Student: How does a small helical protein grip a surface where exposed aromatic and aliphatic side chains lie among charged ones? That is the problem posed by this site on ribosomal RNA large subunit methyltransferase H from Prochlorococcus marinus.

The target sequence is: MLNISHYKIIAIGKIRKKWIQEGIEMYLKRLPGLEVKEIKDSTQLKEEHTIKEIISKNEFLVTLNENGQSFTSKQLATKLLNSHNQNITFVIGGASGLTSSLNNLASWQLSLSPLTFPHEIARLLLIEQLYRAKTITQGGPYHKE

The starting minibinder, 63 residues long, is: GPDDEIVFRLYQQLMALLENKLKASIDELKDIAARARAVDPELGDQFLGIALQLEEMQRRADQ

Structure prediction before any mutation:
């Protein structure tokens, strides 16, 4: 079983599209305890500084990077299940991406797709993938029967 | 609103097609982008950009 309440998302930038905000909220209702912290976009160095002040020394850090390791939904669910006793923090960069310094601190670098997505869509996609991973690990249907 | 629900559904259709990246139908992705453009022109352009990225990736993989 995934420990969703031990997960945190640090995301740079504001959600401007209402349909994305509503989609995120829909999935977050099904992911109780998942924390999302939004950081104001600025220079990469200022963003890095702010992120480093938020992260803890012993948390399992996952940066989103299109050149990172990609997984199918089942593979991602398995990876998360094998890390179920970790406090996991996912970091999503803004328009300029994350610094090498942050990526080098990560326990792993996750690619959601080889395709490049706007940061708002990347946030929605991550949250959706976490929900999908939860449903896969629990063996339940997408809806109750 | 109702336009937001339509756009979210188009997003979900797009993501479902992208999960089958080996044989995703580029024409279906472009159709979804066109339908998204009718509601939100910026989103339609973004979806088209994604379809064109995948089209290029598939073309290179077939070489």

Tutor: It has to cover the oily parts while accommodating the charges. At the start, binder helix 1 lies across target W19, M26, F117 and L124, while helix 3 runs from target K17 and W19 to the loop spanning P114 to P118. Every structure and outcome here is computed, and nothing is measured.

Student: In the binder, is K to P at position 21, with L to A at position 54, neutral for binding?

Tutor: No, it is predicted to be highly beneficial. The loop residue K21 has no steady partner, whereas proline rests against target P114 and L115. Position 54 only grazes target L115 either way, and binder E19 loses its salt bridge to target R132. The new nonpolar contact plausibly helps, but neither replacement is tested alone. Both go into the running best.

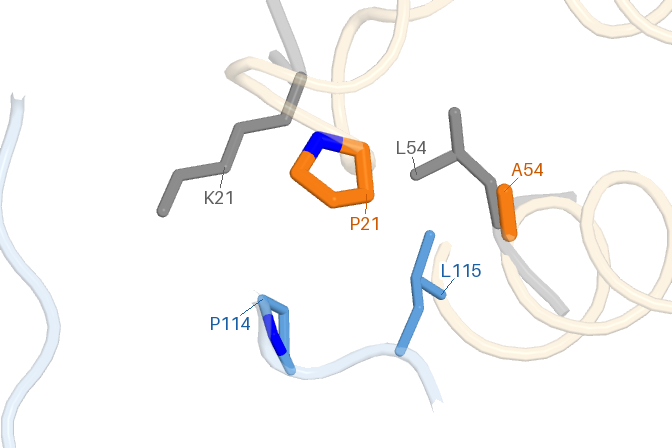
K to P at position 21 and L to A at position 54, with old side chains gray, new ones orange, and target P114 and L115 blue. Throughout, dashed lines are the polar contacts of just the one model drawn; the text follows the consensus of the predictions, so the two can differ.

Student: Does F to L at position 47, with I to S at position 50, retain, exceed or fall short of the running best's binding?

Tutor: It falls far short in the prediction. In helix 3, I50 lies against target F117, and F47 skims target W19 and I121. The candidate has no reliable pose, so lost hydrophobic bulk is only a possible explanation.

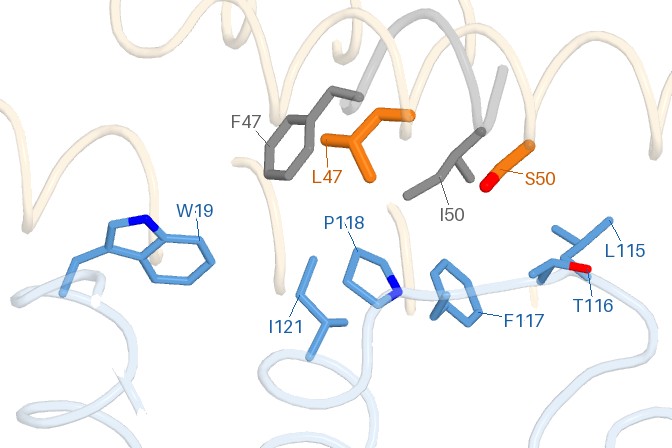
F to L at position 47 and I to S at position 50, with target W19, F117 and I121.

Student: Suppose I claim that M to F at position 15, with Q to V at position 46, binds better. Agree or disagree?

Tutor: Disagree; predicted binding is worse. Position 15 leaves target F117 for L124, L125 and E128, and position 46 leaves target P118 for W19. The pose shifts, drawing binder D4 and V7 off target W19. Perhaps the rigid ring cannot fit where flexible methionine does.

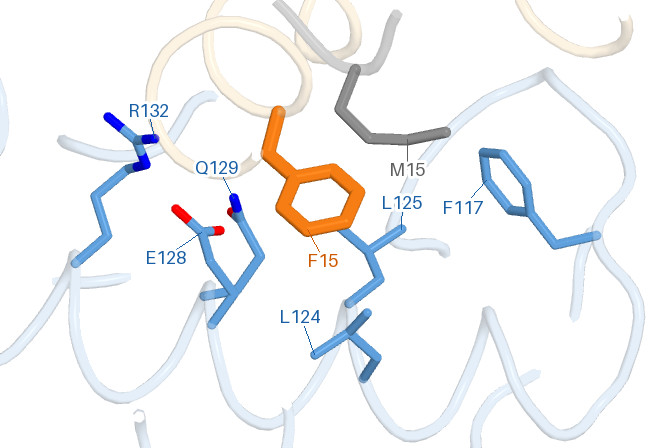
M to F at position 15, among target F117, L124, L125 and E128.

Student: Is G to Q at position 1, with D to L at position 4, a neutral change?

Tutor: No, it is predicted to be detrimental. Position 1 loses a faint contact with target E22. Leucine stays against target K18 and W19 and removes the like charge that D4 puts near target E22, but binder Y11 loses target I121. These contacts do not clearly explain the decline.

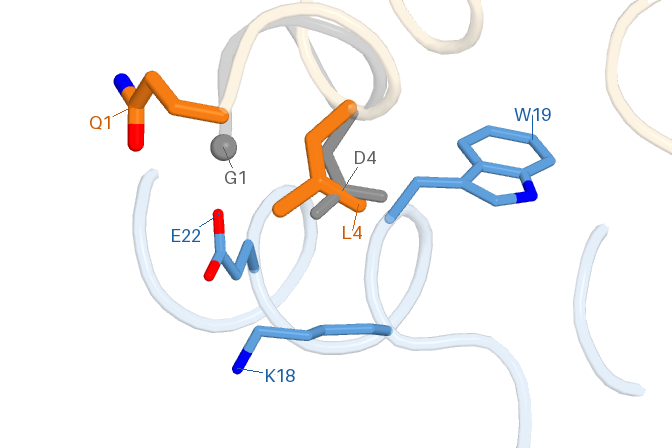
G to Q at position 1 and D to L at position 4, with target K18, W19 and E22.

Student: How does I to S at position 50, with Q to L at position 53, measure up to the running best?

Tutor: Its predicted binding falls far short, and no trustworthy pose emerges. Serine offers little to replace I50 against target F117, and leucine's side chain cannot make the hydrogen bond that Q53 forms with the backbone of target T116. Either loss could matter.

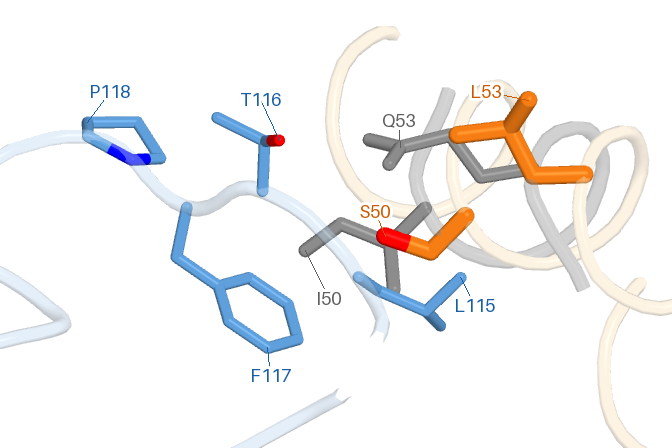
I to S at position 50 and Q to L at position 53, with target T116 and F117.

Student: Q to R at position 12, with I to H at position 50, makes a better binder. Do you agree?

Tutor: No, it is modelled as far worse. Q12 only brushes target Y27, while arginine hydrogen bonds to target Y142. Histidine still meets target F117, but binder P21 and M57 lose target L115. A more polar ring at position 50 may seat poorly against that loop.

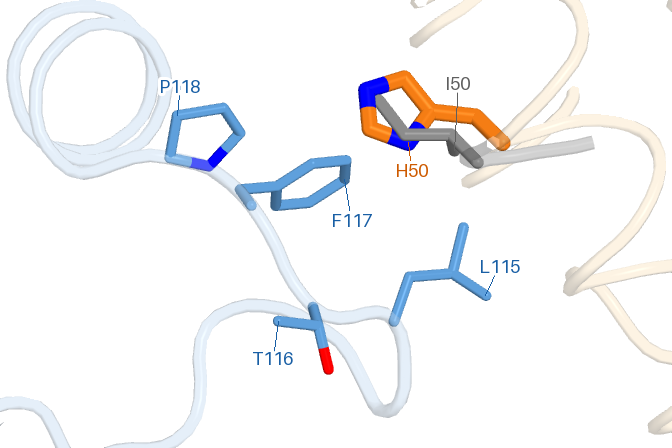
I to H at position 50, beside target L115, T116, F117 and P118.

Student: Is binding indifferent to D to Y at position 4, with Q to N at position 53?

Tutor: No, the predicted harm is large. Tyrosine keeps aspartate's target neighbours, K18, W19 and E22. Asparagine, a carbon shorter than glutamine, loses the hydrogen bond to the backbone of target T116, suggesting that reach matters. The salt bridge from binder D40 to target K17 also disappears.

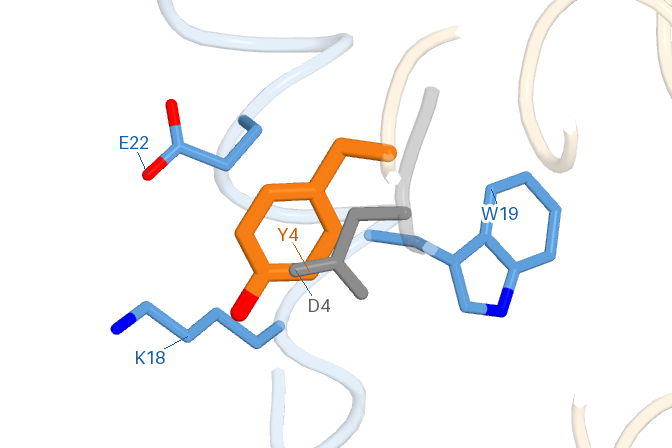
D to Y at position 4, beside target K18, W19 and E22.

Student: Does D to Y at position 4, with M to F at position 15, match, beat or trail the running best?

Tutor: It is predicted to trail by a long way. F15 again trades target F117 for L124, L125 and E128 in a shifted pose. Y4 ends up on target M26, and binder F8 loses target W19 and L124. Both candidates carrying F15 shift, which makes it the likely cause of the movement.

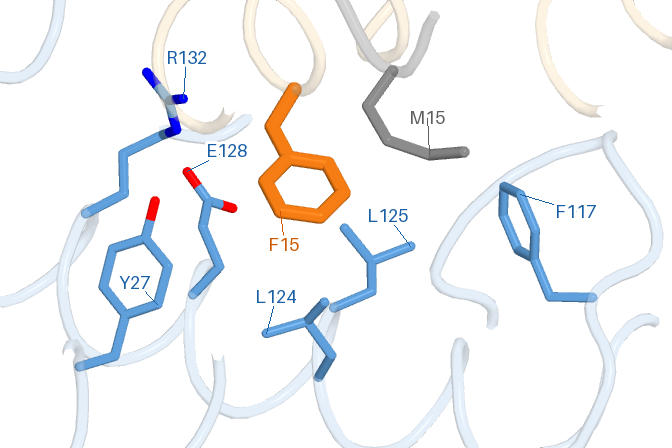
M to F at position 15, with target Y27, F117, L124, L125 and E128.

Student: Claim: D to T at position 40, with Q to F at position 53, improves binding. Agree?

Tutor: Disagree; computed binding is far worse. Neutral threonine gives up the binder loop's salt bridge to target K17. Phenylalanine reaches target F117 but forfeits the hydrogen bond to target T116, and the pose moves. Aromatic contact apparently cannot make up for those polar links.

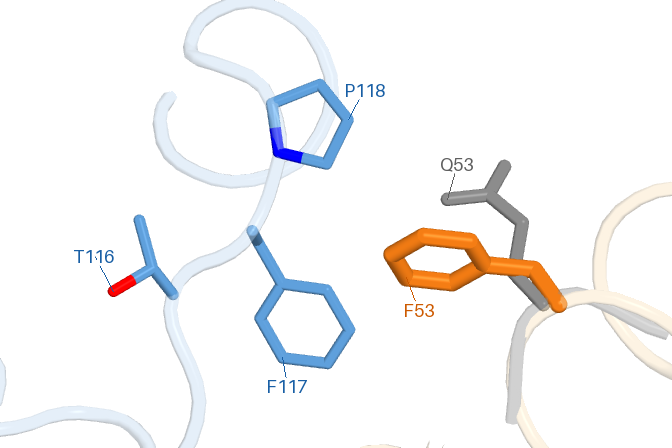
Q to F at position 53, with the old binder laid onto the new pose near target T116, F117 and P118.

Student: Is G to A at position 1, with I to A at position 50, neutral?

Tutor: No, it is expected to be very detrimental. Position 1 loses its slight touch on target E22. A50 still reaches target F117, but binder P21 comes off target P114 and L115. Alanine is probably too small to support this region as isoleucine does.

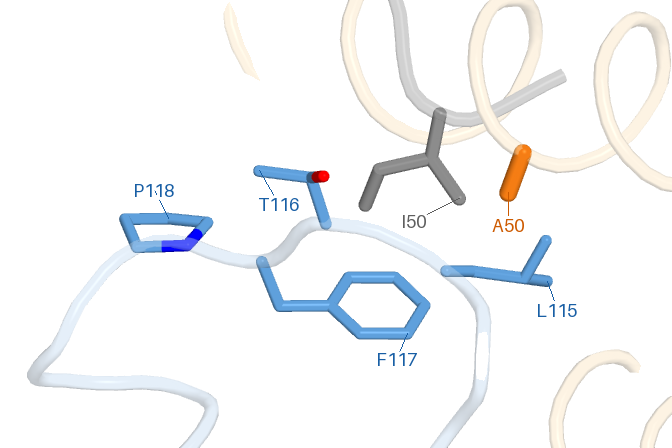
I to A at position 50, facing target L115, T116, F117 and P118.

Student: Where does D to Q at position 4, with M to V at position 57, stand against the running best?

Tutor: It retains about the same predicted binding. Glutamine removes the like charge near target E22 and hydrogen bonds to the backbone of target W19. M57 covers target P114 and L115, whereas the shorter valine scarcely reaches L115. A gain and a loss may cancel, and neither replacement is kept.

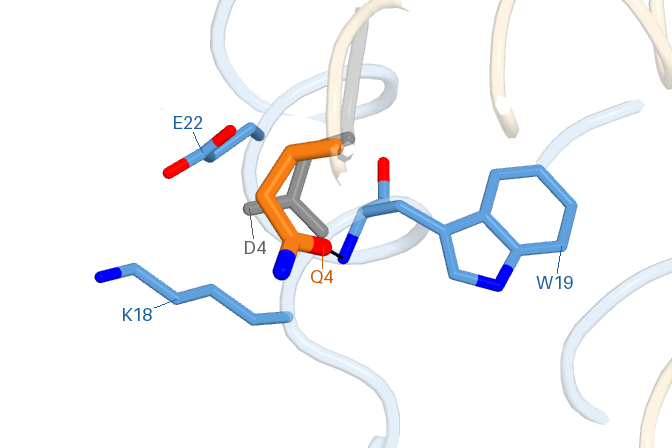
D to Q at position 4, next to target K18, W19 and E22.

Student: Would you agree that D to V at position 4, with L to W at position 43, binds better?

Tutor: No, it is predicted to be about equal. Valine keeps aspartate's neighbours. L43 contacts target W19, and tryptophan extends that to target K17, I20, P118, E120 and I121. However, binder Q46 loses target P118, and binder Y11 loses a hydrogen bond to target E128, possibly offsetting the wider coverage. The running best stands.

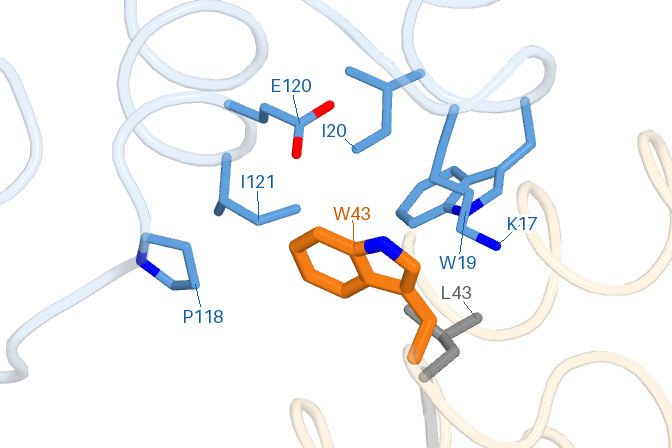
L to W at position 43, among target K17, W19, I20, P118, E120 and I121.

Student: Is Q to K at position 12, with L to T at position 43, neutral for binding?

Tutor: No, it is predicted to be beneficial. Where glutamine hardly reaches target Y27, lysine hydrogen bonds to target Y27 and Y142 and forms a salt bridge with target E128, despite the target's positive R132 nearby. Threonine stays against target W19 and adds a hydrogen bond to it. Either could supply the gain, and both join the running best.

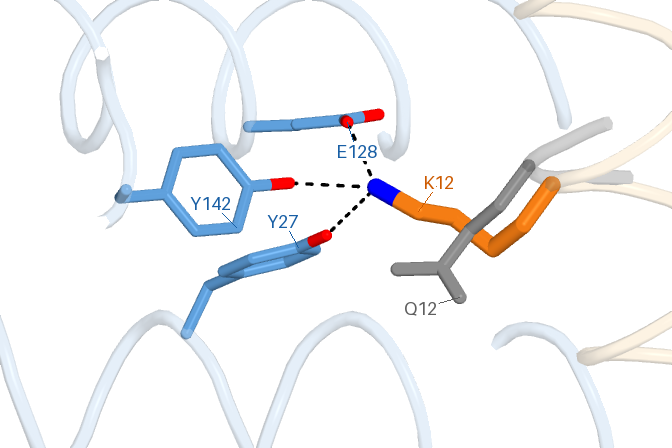
Q to K at position 12, with target Y27, E128 and Y142.

Student: Does F to Y at position 8, with Y to A at position 11, retain, exceed or fall short of that binding?

Tutor: It falls short in the prediction. Y8 gains a hydrogen bond to target Y27, but both positions lose target L124, and binder K12 loses its links to target E128 and Y142. The original rings may both cover the hydrophobic surface and help position the lysine.

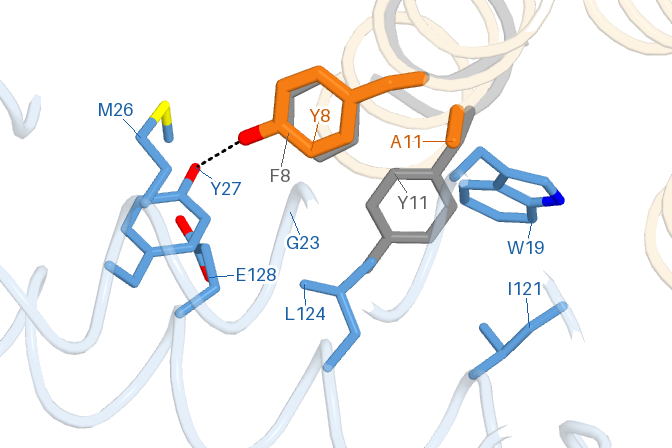
F to Y at position 8 and Y to A at position 11, near target W19, Y27 and L124.

Student: Claim: M to K at position 15, with Q to N at position 53, is an improvement. Agree or disagree?

Tutor: Disagree; modelled binding is worse. K15 pairs with target E128 but leaves target F117 and sits near target R132, while binder K12 loses its hydrogen bonds. Positive charge may be too crowded here. N53 also misses the backbone of target T116 again.

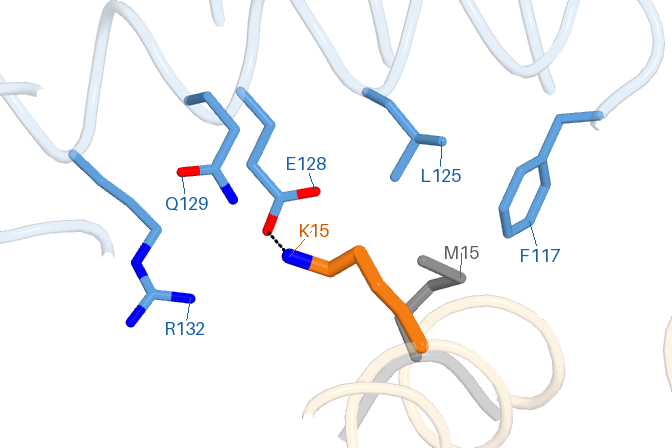
M to K at position 15, among target F117, L125, E128 and R132.

Student: Is M to I at position 15, with M to L at position 57, a neutral change?

Tutor: Yes, roughly neutral as predicted, and it is not carried forward. Position 15 exchanges target F117 and L125 for E128, and L57 keeps target P114 but not L115. The pose shifts, with binder L10 meeting target W19 as binder D4 leaves it, so new contacts may compensate.

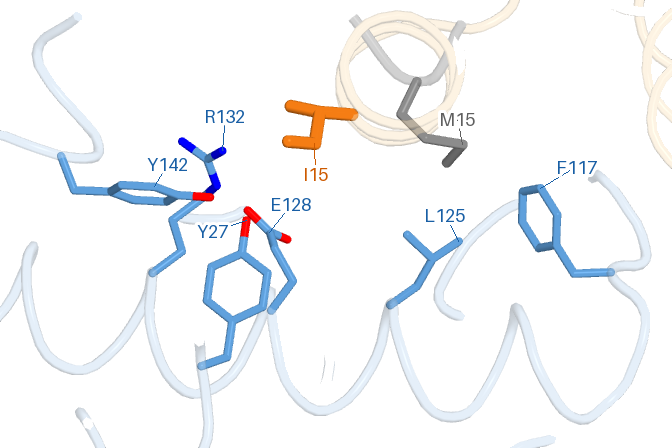
M to I at position 15, with target F117, L125 and E128.

Student: Does D to E at position 4, with T to S at position 43, equal, surpass or lag the running best?

Tutor: It about equals it in computed binding, without displacing it. Glutamate remains a like charge near target E22, and serine keeps the hydrogen bond to target W19. A hydroxyl seems to serve here without threonine's methyl group.

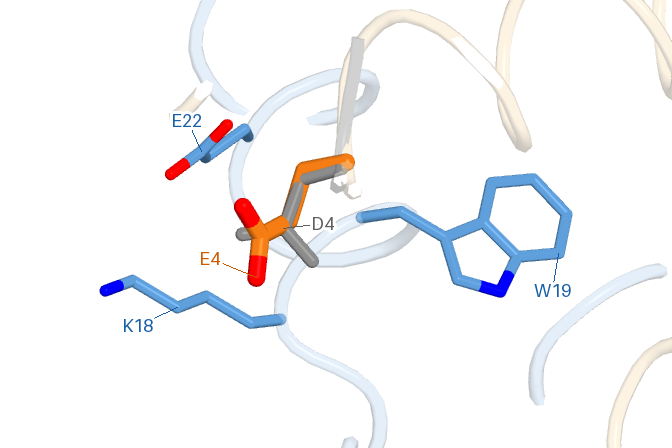
D to E at position 4, alongside target K18, W19 and E22.

Student: Suppose I say that E to D at position 42, with A to G at position 54, binds better. Agree?

Tutor: Disagree; the prediction is about equal, so neither is kept. The shorter acid still pairs with target K17, although binder D40 no longer does. Glycine, like alanine, only skims target L115, so little direct contact seems at stake there.

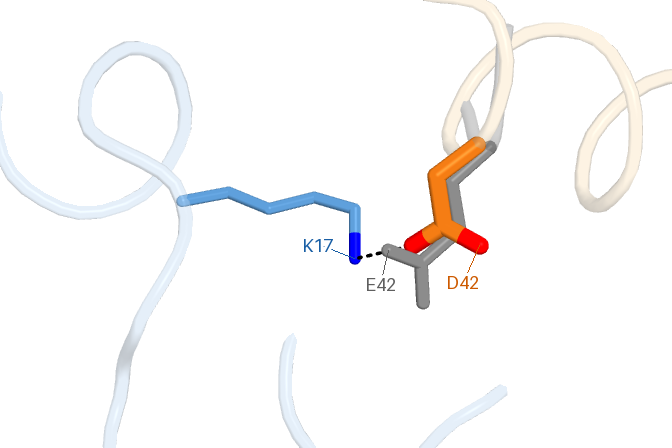
E to D at position 42, beside target K17.

Student: Is E to P at position 19, with M to L at position 57, neutral?

Tutor: Yes, predicted binding is about the same. Binder position 19 has no steady target partner before or after. Leucine covers target P114 and L115 as methionine does, plausibly because the two are similarly hydrophobic.

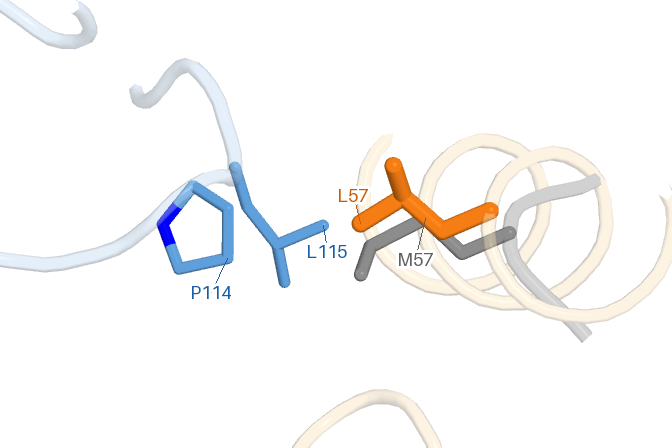
M to L at position 57, against target P114 and L115.

Student: Which design comes out best overall?

Tutor: The one carrying K12, P21, T43 and A54, which is predicted to bind far better than the start, with a confidently modelled interface.

Its sequence is: GPDDEIVFRLYKQLMALLENPLKASIDELKDIAARARAVDPETGDQFLGIALQAEEMQRRADQ

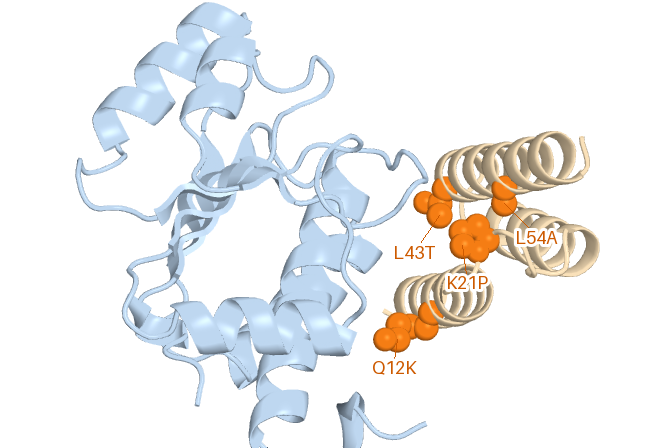
The whole final complex, with the target pale blue, the binder pale orange and side chains that differ from the start as orange spheres.

Student: So what does this target want from a binder?

Tutor: The predictions favor nonpolar cover in two regions. Binder F8 and Y11 put aromatic rings over target W19 and L124. Along the target loop, binder I50 and M15 meet F117, while binder P21 and M57 meet P114 and L115.

They also favor polar groups with suitable reach: binder Q53 for the backbone of target T116, binder K12 for target Y27, E128 and Y142, a small hydroxyl side chain at binder position 43 for target W19, and an acid near target K17. Binder positions 4, 19, 42, 54 and 57 tolerate some variation.

Because the replacements come in pairs, individual blame is an inference. Still, the predictions argue against small or polar residues at binder position 50, giving up glutamine at 53, phenylalanine or lysine at 15, and altering the aromatic pair at 8 and 11 together.